This site on ureidoglycolate hydrolase asks a binder to solve several chemical problems at once. An exposed strand offers backbone hydrogen bonds, but it is rich in negatively charged glutamates, with a positive arginine and hydrophobic patches close by. A binder must cover the nonpolar surface without stranding charged groups away from water or a partner.

Target sequence: MPSYKSAPATSISIPISPLTPAAFAPFGTIIENPKHAPTGGTVNQGTAAKYPEISPFVSYPAPSGKPGAGHMNLFVCNPRTLTDNGRTFTVHILERHPYTTQTFIPIGLDKSDPGRKYLVIVAPTLDVAHGGSKAKSTMRQPPYPAKERTRTGIRGTPPYPVQSGVGSSGDLSSGASTDLSGTVNQKGRGLPDLNNIRAFKCRGDQAVTYGVGTWHAPMVVLGDGPIEFVVVMHENGVPLEDCEECEIEGGRVKVVVNDGPIKAKL

Starting binder, 76 residues: MSEEERRRIRRRIRELRRRLRESRDPAERRRIAREIAELLRRLGFNVTPVIVRGEIEIIPLGDERAWERLERFFAE

Predicted starting complex, target first:
Amino acid sequence: MPSYKSAPATSISIPISPLTPAAFAPFGTIIENPKHAPTGGTVNQGTAAKYPEISPFVSYPAPSGKPGAGHMNLFVCNPRTLTDNGRTFTVHILERHPYTTQTFIPIGLDKSDPGRKYLVIVAPTLDVAHGGSKAKSTMRQPPYPAKERTRTGIRGTPPYPVQSGVGSSGDLSSGASTDLSGTVNQKGRGLPDLNNIRAFKCRGDQAVTYGVGTWHAPMVVLGDGPIEFVVVMHENGVPLEDCEECEIEGGRVKVVVNDGPIKAKL
Amino acid sequence: MSEEERRRIRRRIRELRRRLRESRDPAERRRIAREIAELLRRLGFNVTPVIVRGEIEIIPLGDERAWERLERFFAE
């Protein structure tokens, strides 16, 4: 039977997946009860199990030279507007924090909440180090597949320079002699890979840390009420060093959140 | 689509890319990018414009090899 060949799809549809360590590893770290013996032992006279170093909290030098300072903010994230009769969430914007991790910790959300959920939407970074004849690959590879991309026109310089003091012109994590994980978390300077976007459903007993430079949507809350998050990152006060945005035109990137109309809020 | 129409679309895209390089008006740049994306779709590419740090890029969707095909198209 010949394959029916339809016109090219005008949208891409991303399914929701469970948040698991293996699936999320390219993008960052899950904070949750590990469910194994405490690696930091039993502390506080036997009343607590300690699991040290469950998430990175790092910053890297930015081109301005201004140092990042740790910040803890509260985000009250309202339920997001859905599209396609309540079936999809349209991704209009991705952002990344090129010089810091960012952690979101929900508070007051039960792990079994029947009316609210949150989604973590992330994209790999395309490797712009292969940007034609202008840039030579540094052999730095993101932890996910990357492809050379074009700017409007034929080819362009990556939109973001190599971080000062990290991974110099080269090929190594030596710029992170004090923190090798940070050099690995310096994802390329390229565009988000819209063809490999992932969407993860997160439980109220899970938090996430986006690795340095990870493209992600602003937090997506679905359901009948807001979710509060403690948000932890470094900021240096230079807006484009603290946050880079990618606006996606045309409404063509969609996460499938329901097979039918969204439940009415009552 | 005829070969003549395909060549006409290529010429139009080339002209629009030139105008995009010269434009400093964000609204004009968005209109041009949308037109380029529409013309590419007529040629069978599934693409969308994105804006990053004020720069407009055309990103292919839905196929792992789509970047290679789009790059080959622009290289010709």
């Amino acid at each position: 039977m010949p394959s029916y060949k339809s016109a090219p799809a005008t949208s891409i549809s991303i399914p929701i997946s469970p948040l698991t360590p293996a699936a999320f590893a390219p993008f960052g770290t899950i904070i949750e009860n590990p469910k194994h013996a405490p690696t930091g032992g039993t502390v506080n006279q036997g009343t607590a199990a300690k699991y040290p170093e469950i998430s990175p909290f790092v910053s890297y030098p930015a081109p301005s030279g201004k140092p990042g300072a740790g910040h803890m903010n509260l985000f009250v994230c309202n339920p997001r507007t859905l599209t396609d009769n309540g079936r999809t969430f349209t991704v209009h914007i991705l952002e990344r924090h090129p010089y810091t991790t960012q952690t979101f910790i929900p508070i007051g959300l039960d792990k079994s909440d029947p009316g609210r959920k949150y989604l973590v939407i992330v994209a790999p970074t395309l490797d712009v180090a292969h940007g034609g004849s202008k840039a030579k690959s540094t052999m730095r590879q993101p932890p996910y597949p990357a492809k050379e991309r074009t700017r409007t026109g034929i080819r362009g310089t990556p939109p973001y320079p190599v971080q000062s003091g990290v991974g110099s012109s080269g090929d190594l994590s030596s710029g992170a002699s004090t923190d090798l994980s940070g050099t690995v978390n310096q994802k390329g300077r390229g565009l988000p890979d819209l063809n490999n976007i992932r969407a993860f459903k997160c439980r109220g007993d899970q938090a996430v840390t986006y690795g340095v430079g990870t493209w992600h949507a602003p937090m997506v809350v679905l359901g009948d009420g807001p979710i509060e998050f403690v948000v932890v990152m470094h900021e240096n006060g230079v807006p484009l060093e603290d946050c880079e945005e990618c606006e996606i035109e045309g409404g063509r990137v969609k996460v499938v959140v329901n097979d039918g109309p969204i439940k009415a809020k009552l | 689509m005829s070969e003549e129409e395909r060549r006409r679309i290529r010429r139009r895209i080339r002209e629009l890319r030139r105008r995009l390089r010269e434009s400093r008006d964000p609204a004009e740049r968005r209109r041009i990018a949308r037109e380029i994306a529409e013309l590419l779709r007529r040629l069978g590419f599934n693409v969308t414009p994105v804006i990053v740090r004020g720069e407009i890029e055309i990103i292919p969707l839905g196929d792992e090899r789509a970047w290679e095909r789009l790059e080959r198209f622009f290289a010709e």

The binder's first strand pairs with target E247 and E249, while its second helix supplies salt bridges through R30 and R34. All structures and affinity changes here are computed predictions, not experimental observations. Mutations are always in the binder, and each mutant is compared with the parent, the best design so far.

## Mutant 1: R41D and E55L

Together, R41D and E55L sharply decrease predicted affinity. In the parent's second helix, R41 rests against target R252 despite their like charges, while E55 has no steady partner. Aspartate looks like a natural match for that arginine, but the mutant cannot be placed reliably on the target, so the cause is unclear. Neither mutation is kept.

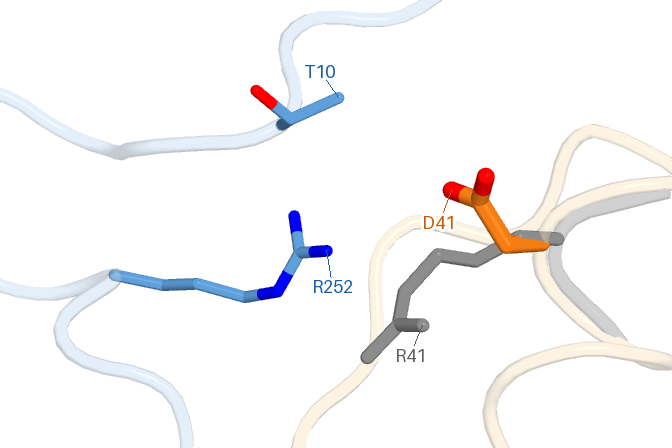
R41D is overlaid on the parent's pose near target T10 and R252, with the old side chain gray, the new one orange and target residues blue. Each close-up shows one of several predicted models, with close polar atoms joined by dashes; a bond that most other predictions lack is treated as absent in the text.

## Mutant 2: R53W and W67H

Predicted affinity is about the same with R53W and W67H. Binder loop residue R53 touches target E244; tryptophan adds a hydrogen bond to it and reaches target R189, G190 and L191. In the third helix, histidine preserves the contact with target L126. The shifted pose brings extra contacts but no net benefit, and the parent stays.

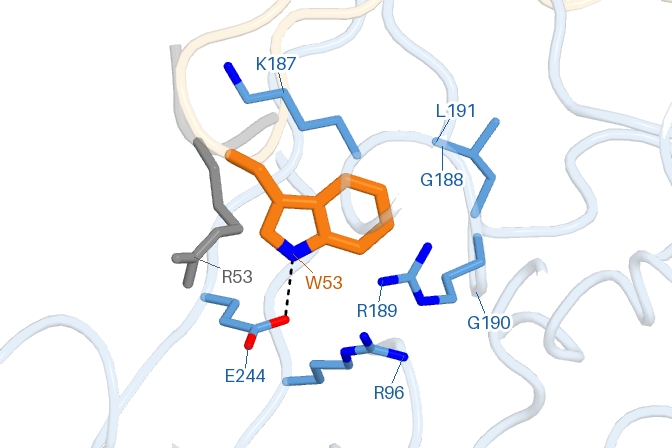
R53W is shown near target R189, G190, L191 and E244, with the parent overlaid on the new pose.

## Mutant 3: P49K, I51H, I56L and L61I

Combining P49K, I51H, I56L and L61I causes a large decrease in predicted affinity. Parent residues P49 and I51 pair with the target's backbone, L61 nestles against target I12, L194 and R252, and I56 has no lasting contact. The mutant has no dependable pose and is dropped. Disturbed strand pairing or hydrophobic packing could be responsible.

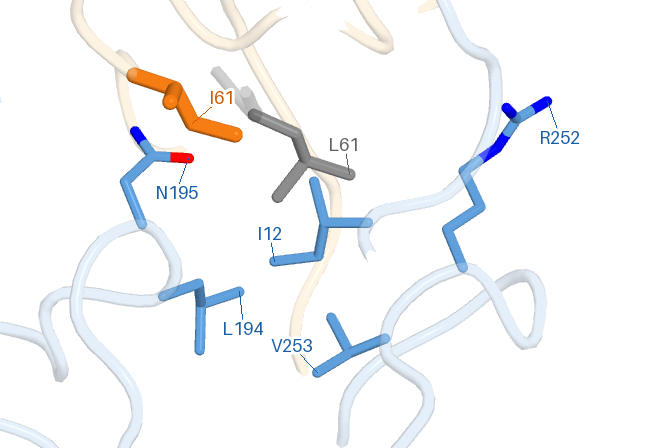
L61I is overlaid on the parent's pose among target I12, L194 and R252.

## Mutant 4: P49L

P49L increases predicted affinity. Both residues lie against target E249 and share a backbone hydrogen bond with it, so the contacts alone do not explain the gain. Leucine probably suits a strand better than proline, whose ring restricts the backbone. Although the pose shifts and binder R30 loses its salt bridges, this mutant becomes the parent.

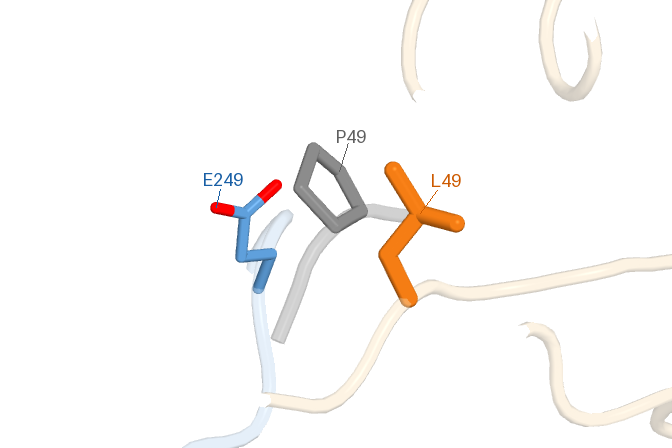
P49L is shown beside target E249.

## Mutant 5: N46D

N46D leaves predicted affinity essentially unchanged. The binder's loop asparagine only grazes target T10 and R252, whereas aspartate forms a salt bridge with the latter. The pose also shifts, separating binder I36 from target L180. That loss, or the cost of stripping water from a charge, may offset the bridge. The parent is retained.

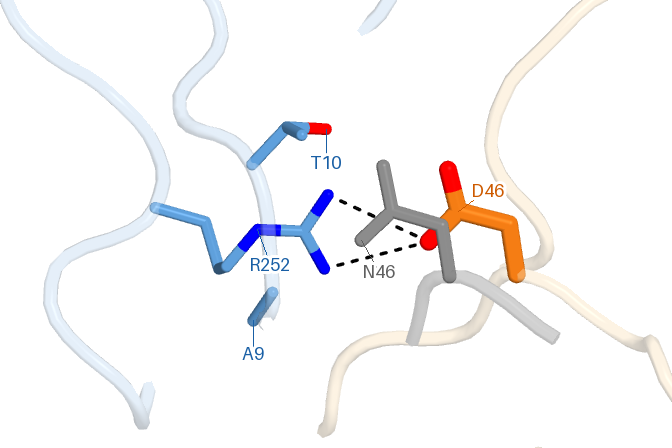
N46D is shown near target A9, T10 and R252.

## Mutant 6: R24D, T48I, V50P and W67Y

Predicted affinity decreases steeply with R24D, T48I, V50P and W67Y. In the parent, T48 hydrogen-bonds to the backbone of target E249, V50 covers target C246 and I248, and W67 meets target L126; R24 has no steady contact. Proline may distort the pairing strand, but no reliable pose emerges and its effect is not isolated. The set is discarded.

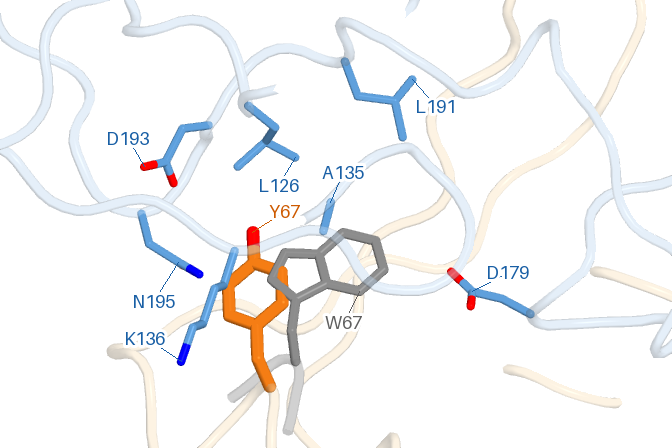
W67Y is overlaid on the parent's pose near target L126, L191 and N195.

## Mutant 7: R6E and R41Q

With R6E and R41Q, predicted affinity holds roughly level. The new first-helix glutamate sits more firmly against target Y4, and glutamine removes the like-charge pairing with target R252. Binder N46 and V47 gain hydrogen bonds to that arginine, but contacts with target L180 and S181 are lost. These changes may cancel, and the parent stands.

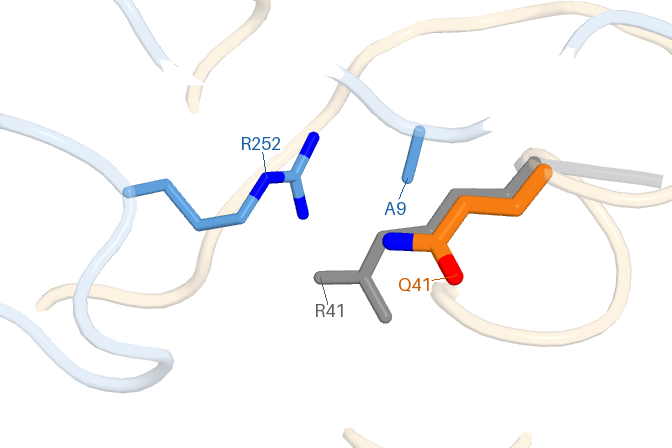
R41Q is shown beside target A9 and R252.

## Mutant 8: R17L, I51R, I56H and E57L

R17L, I51R, I56H and E57L greatly decrease predicted affinity. Parent R17 hydrogen-bonds to the backbone of target L180, which a leucine side chain cannot do. Binder I51 pairs with target E247, I56 skims target L180, and E57 leans on target L191. With no trustworthy pose, the damage cannot be traced, and none of these mutations is kept.

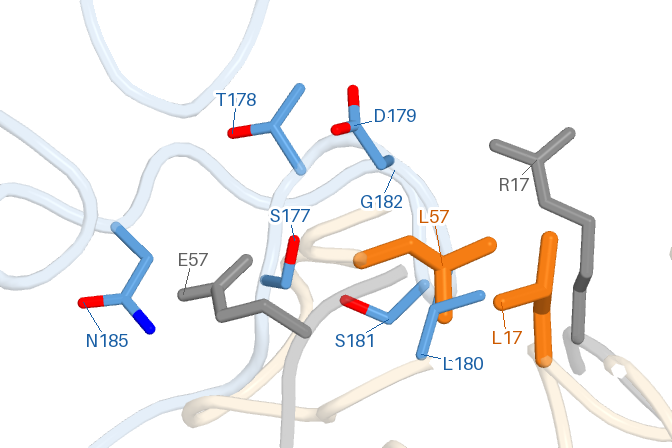
R17L and E57L are overlaid on the parent's pose near target D179, L180 and S181.

## Mutant 9: L20Y and E57Y

Predicted affinity increases with L20Y and E57Y. In the second strand, Y57 keeps glutamate's contact with target L191 and extends to target T178 and D179. An uncharged ring plausibly suits this partly oily, partly acidic surface better. In the first helix, Y20 retains target L180 but gives up target S181. The pose shifts and binder R30 regains its salt bridges. Both tyrosines enter the parent, their separate contributions unknown.

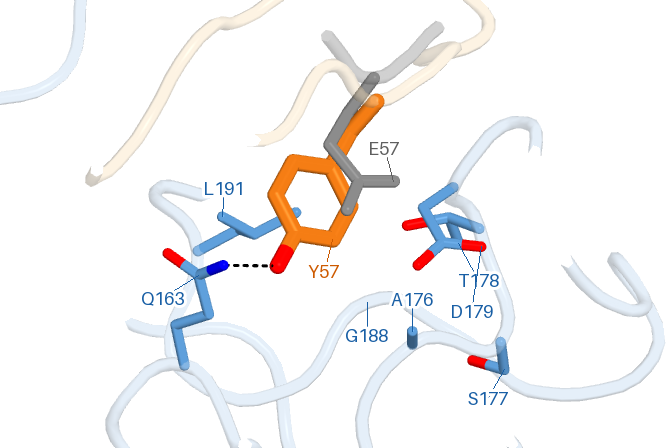
E57Y is shown among target T178, D179 and L191.

## Mutant 10: R53A

R53A decreases predicted affinity. In this parent, the loop arginine lies against target L240 and forms a salt bridge with target E244. Alanine, in a shifted pose, merely brushes target R189 and E245. Because the earlier mutant containing tryptophan here was tolerated, reach may matter as much as charge. Arginine stays.

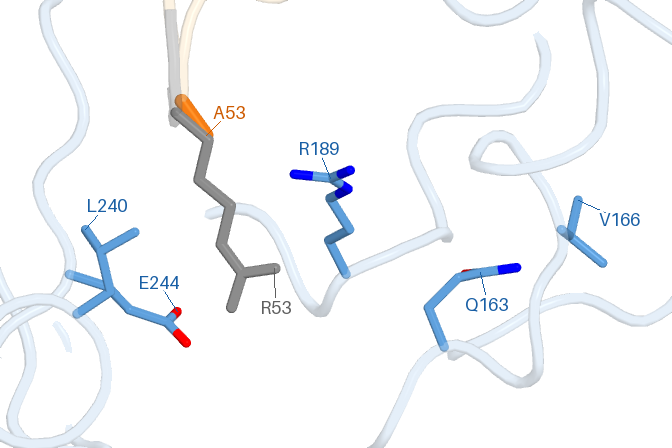
R53A is shown near target R189, L240 and E244.

## Mutant 11: L49R, Y57T, I58N and G62L

A large decrease in predicted affinity follows L49R, Y57T, I58N and G62L. Parent Y57 and I58 cover target L191 and L180, respectively, and smaller polar residues probably do this poorly. Binder L49 pairs with target E249, and G62 makes a backbone hydrogen bond to target N195 from a loop that leucine might strain. The mutant yields no reliable pose to test these ideas and is set aside.

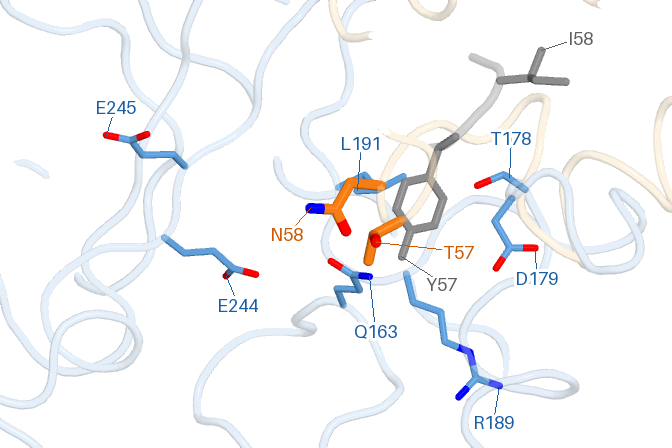
Y57T and I58N are overlaid on the parent's pose near target T178, D179 and L191.

## Mutant 12: R41A, V52T, L70K and A75G

R41A, V52T, L70K and A75G together decrease predicted affinity. Binder T52 keeps target C246 but trades packing against target E244 for a hydrogen bond to the backbone of target E245. Binder K70 loses leucine's contact with target V184, and G75, which has no steady target contact, may loosen the third helix. Any relief from removing the positive charge near target R252 appears insufficient, so the parent remains.

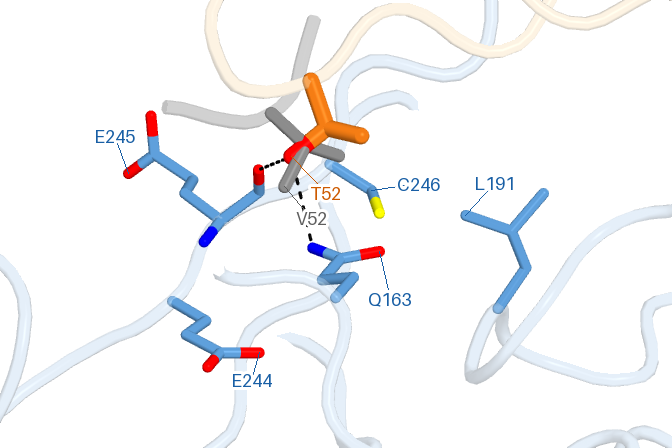
V52T is shown beside target E244, E245 and C246.

## Mutant 13: I32L, N46D, E71R and R72E

The combination of I32L, N46D, E71R and R72E increases predicted affinity. Binder D46 replaces glancing contacts with packing against target A7 and a salt bridge to target R252. In the third helix, R71 settles onto target V184 and N185, where glutamate hardly reached the target. Binder L32 and E72 remain without steady partners, while the shifted pose lets R6 hydrogen-bond to target Y4. N46D alone was neutral in an earlier parent, so it cannot simply take the credit. All four are carried forward.

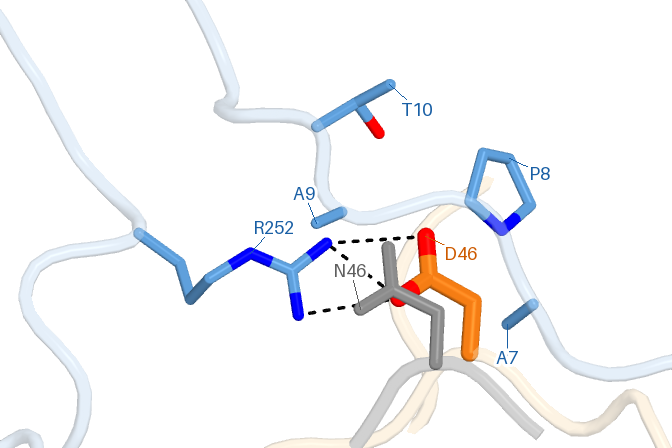
N46D is shown near target A7, T10 and R252.

## Mutant 14: R29H, L43N, W67D and R71L

Predicted affinity decreases sharply with R29H, L43N, W67D and R71L. Parent W67 spreads across target L126, T183, V184, K187 and G188, and R71 adjoins target V184 and N185; R29 and L43 touch the target only lightly. None of the replacements holds a steady contact. Losing the third helix's packing is a likely cause, since a small, charged aspartate cannot cover the surface that tryptophan does. The parent is unchanged.

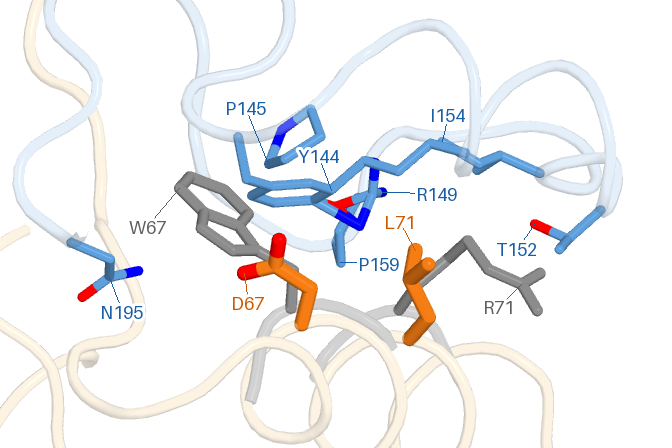
W67D and R71L are shown near target Y144, R149 and I154, with the parent overlaid on the new pose.

## Mutant 15: R17P and E68F

R17P and E68F bring a steep decrease in predicted affinity. Parent R17 forms a salt bridge with target D179 and hydrogen-bonds to its backbone and to target S181, while E68 pairs with target K187. Proline loses these contacts and may bend the first helix. The binder adopts a different pose, with phenylalanine against target A135 and K136. Either mutation could be responsible, and both are dropped.

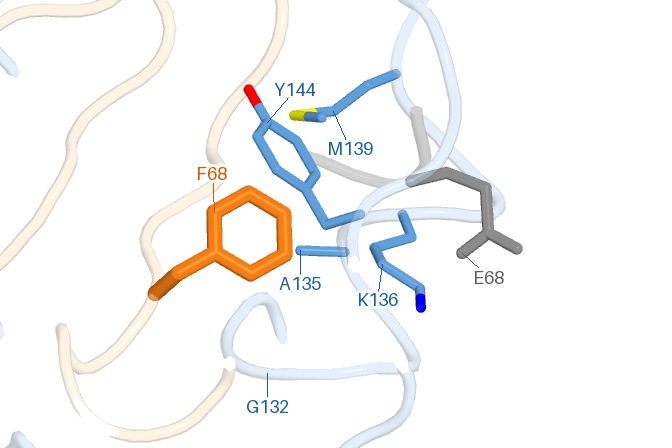
E68F is shown near target A135, K136 and M139, with the parent overlaid on the new pose.

## What the predictions favor

The best design is mutant 13, carrying L20Y, I32L, N46D, P49L, E57Y, E71R and R72E. Its predicted affinity is far above that of the starting binder, and its interface is modelled with confidence.

Final sequence: MSEEERRRIRRRIRELRRRYRESRDPAERRRLAREIAELLRRLGFDVTLVIVRGEIYIIPLGDERAWERLREFFAE

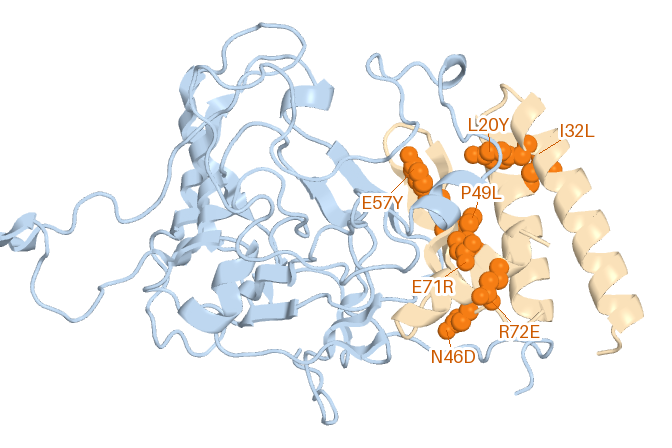
The final complex shows the target in pale blue and the binder in pale orange, with side chains that differ from the start as orange spheres.

The predictions favor a binder strand, residues 48 to 52, that pairs with the backbone of target E247 and E249 and lays nonpolar side chains over target C246 and I248. Leucine in place of proline at position 49 is the only gain traced to a single mutation. Around this strand, the model places large aromatic or aliphatic residues on the target's hydrophobic patches: binder Y20 and I58 on target L180, Y57 on target L191, I59 and L61 on target L194, and W67 and L70 on target V184.

Complementary charges complete the modelled interface. Binder arginines at 17, 30, 34 and 53 meet the target's acidic residues, while binder D46 and E68 meet target R252 and K187. The predictions argue against shortening binder R53 to alanine. Less directly, because these mutations came in groups, they also disfavor proline in the first helix or the middle of the pairing strand, and polar replacements for the main hydrophobic residues. An extra salt bridge or a removed repulsion need not increase predicted affinity when contacts elsewhere are lost.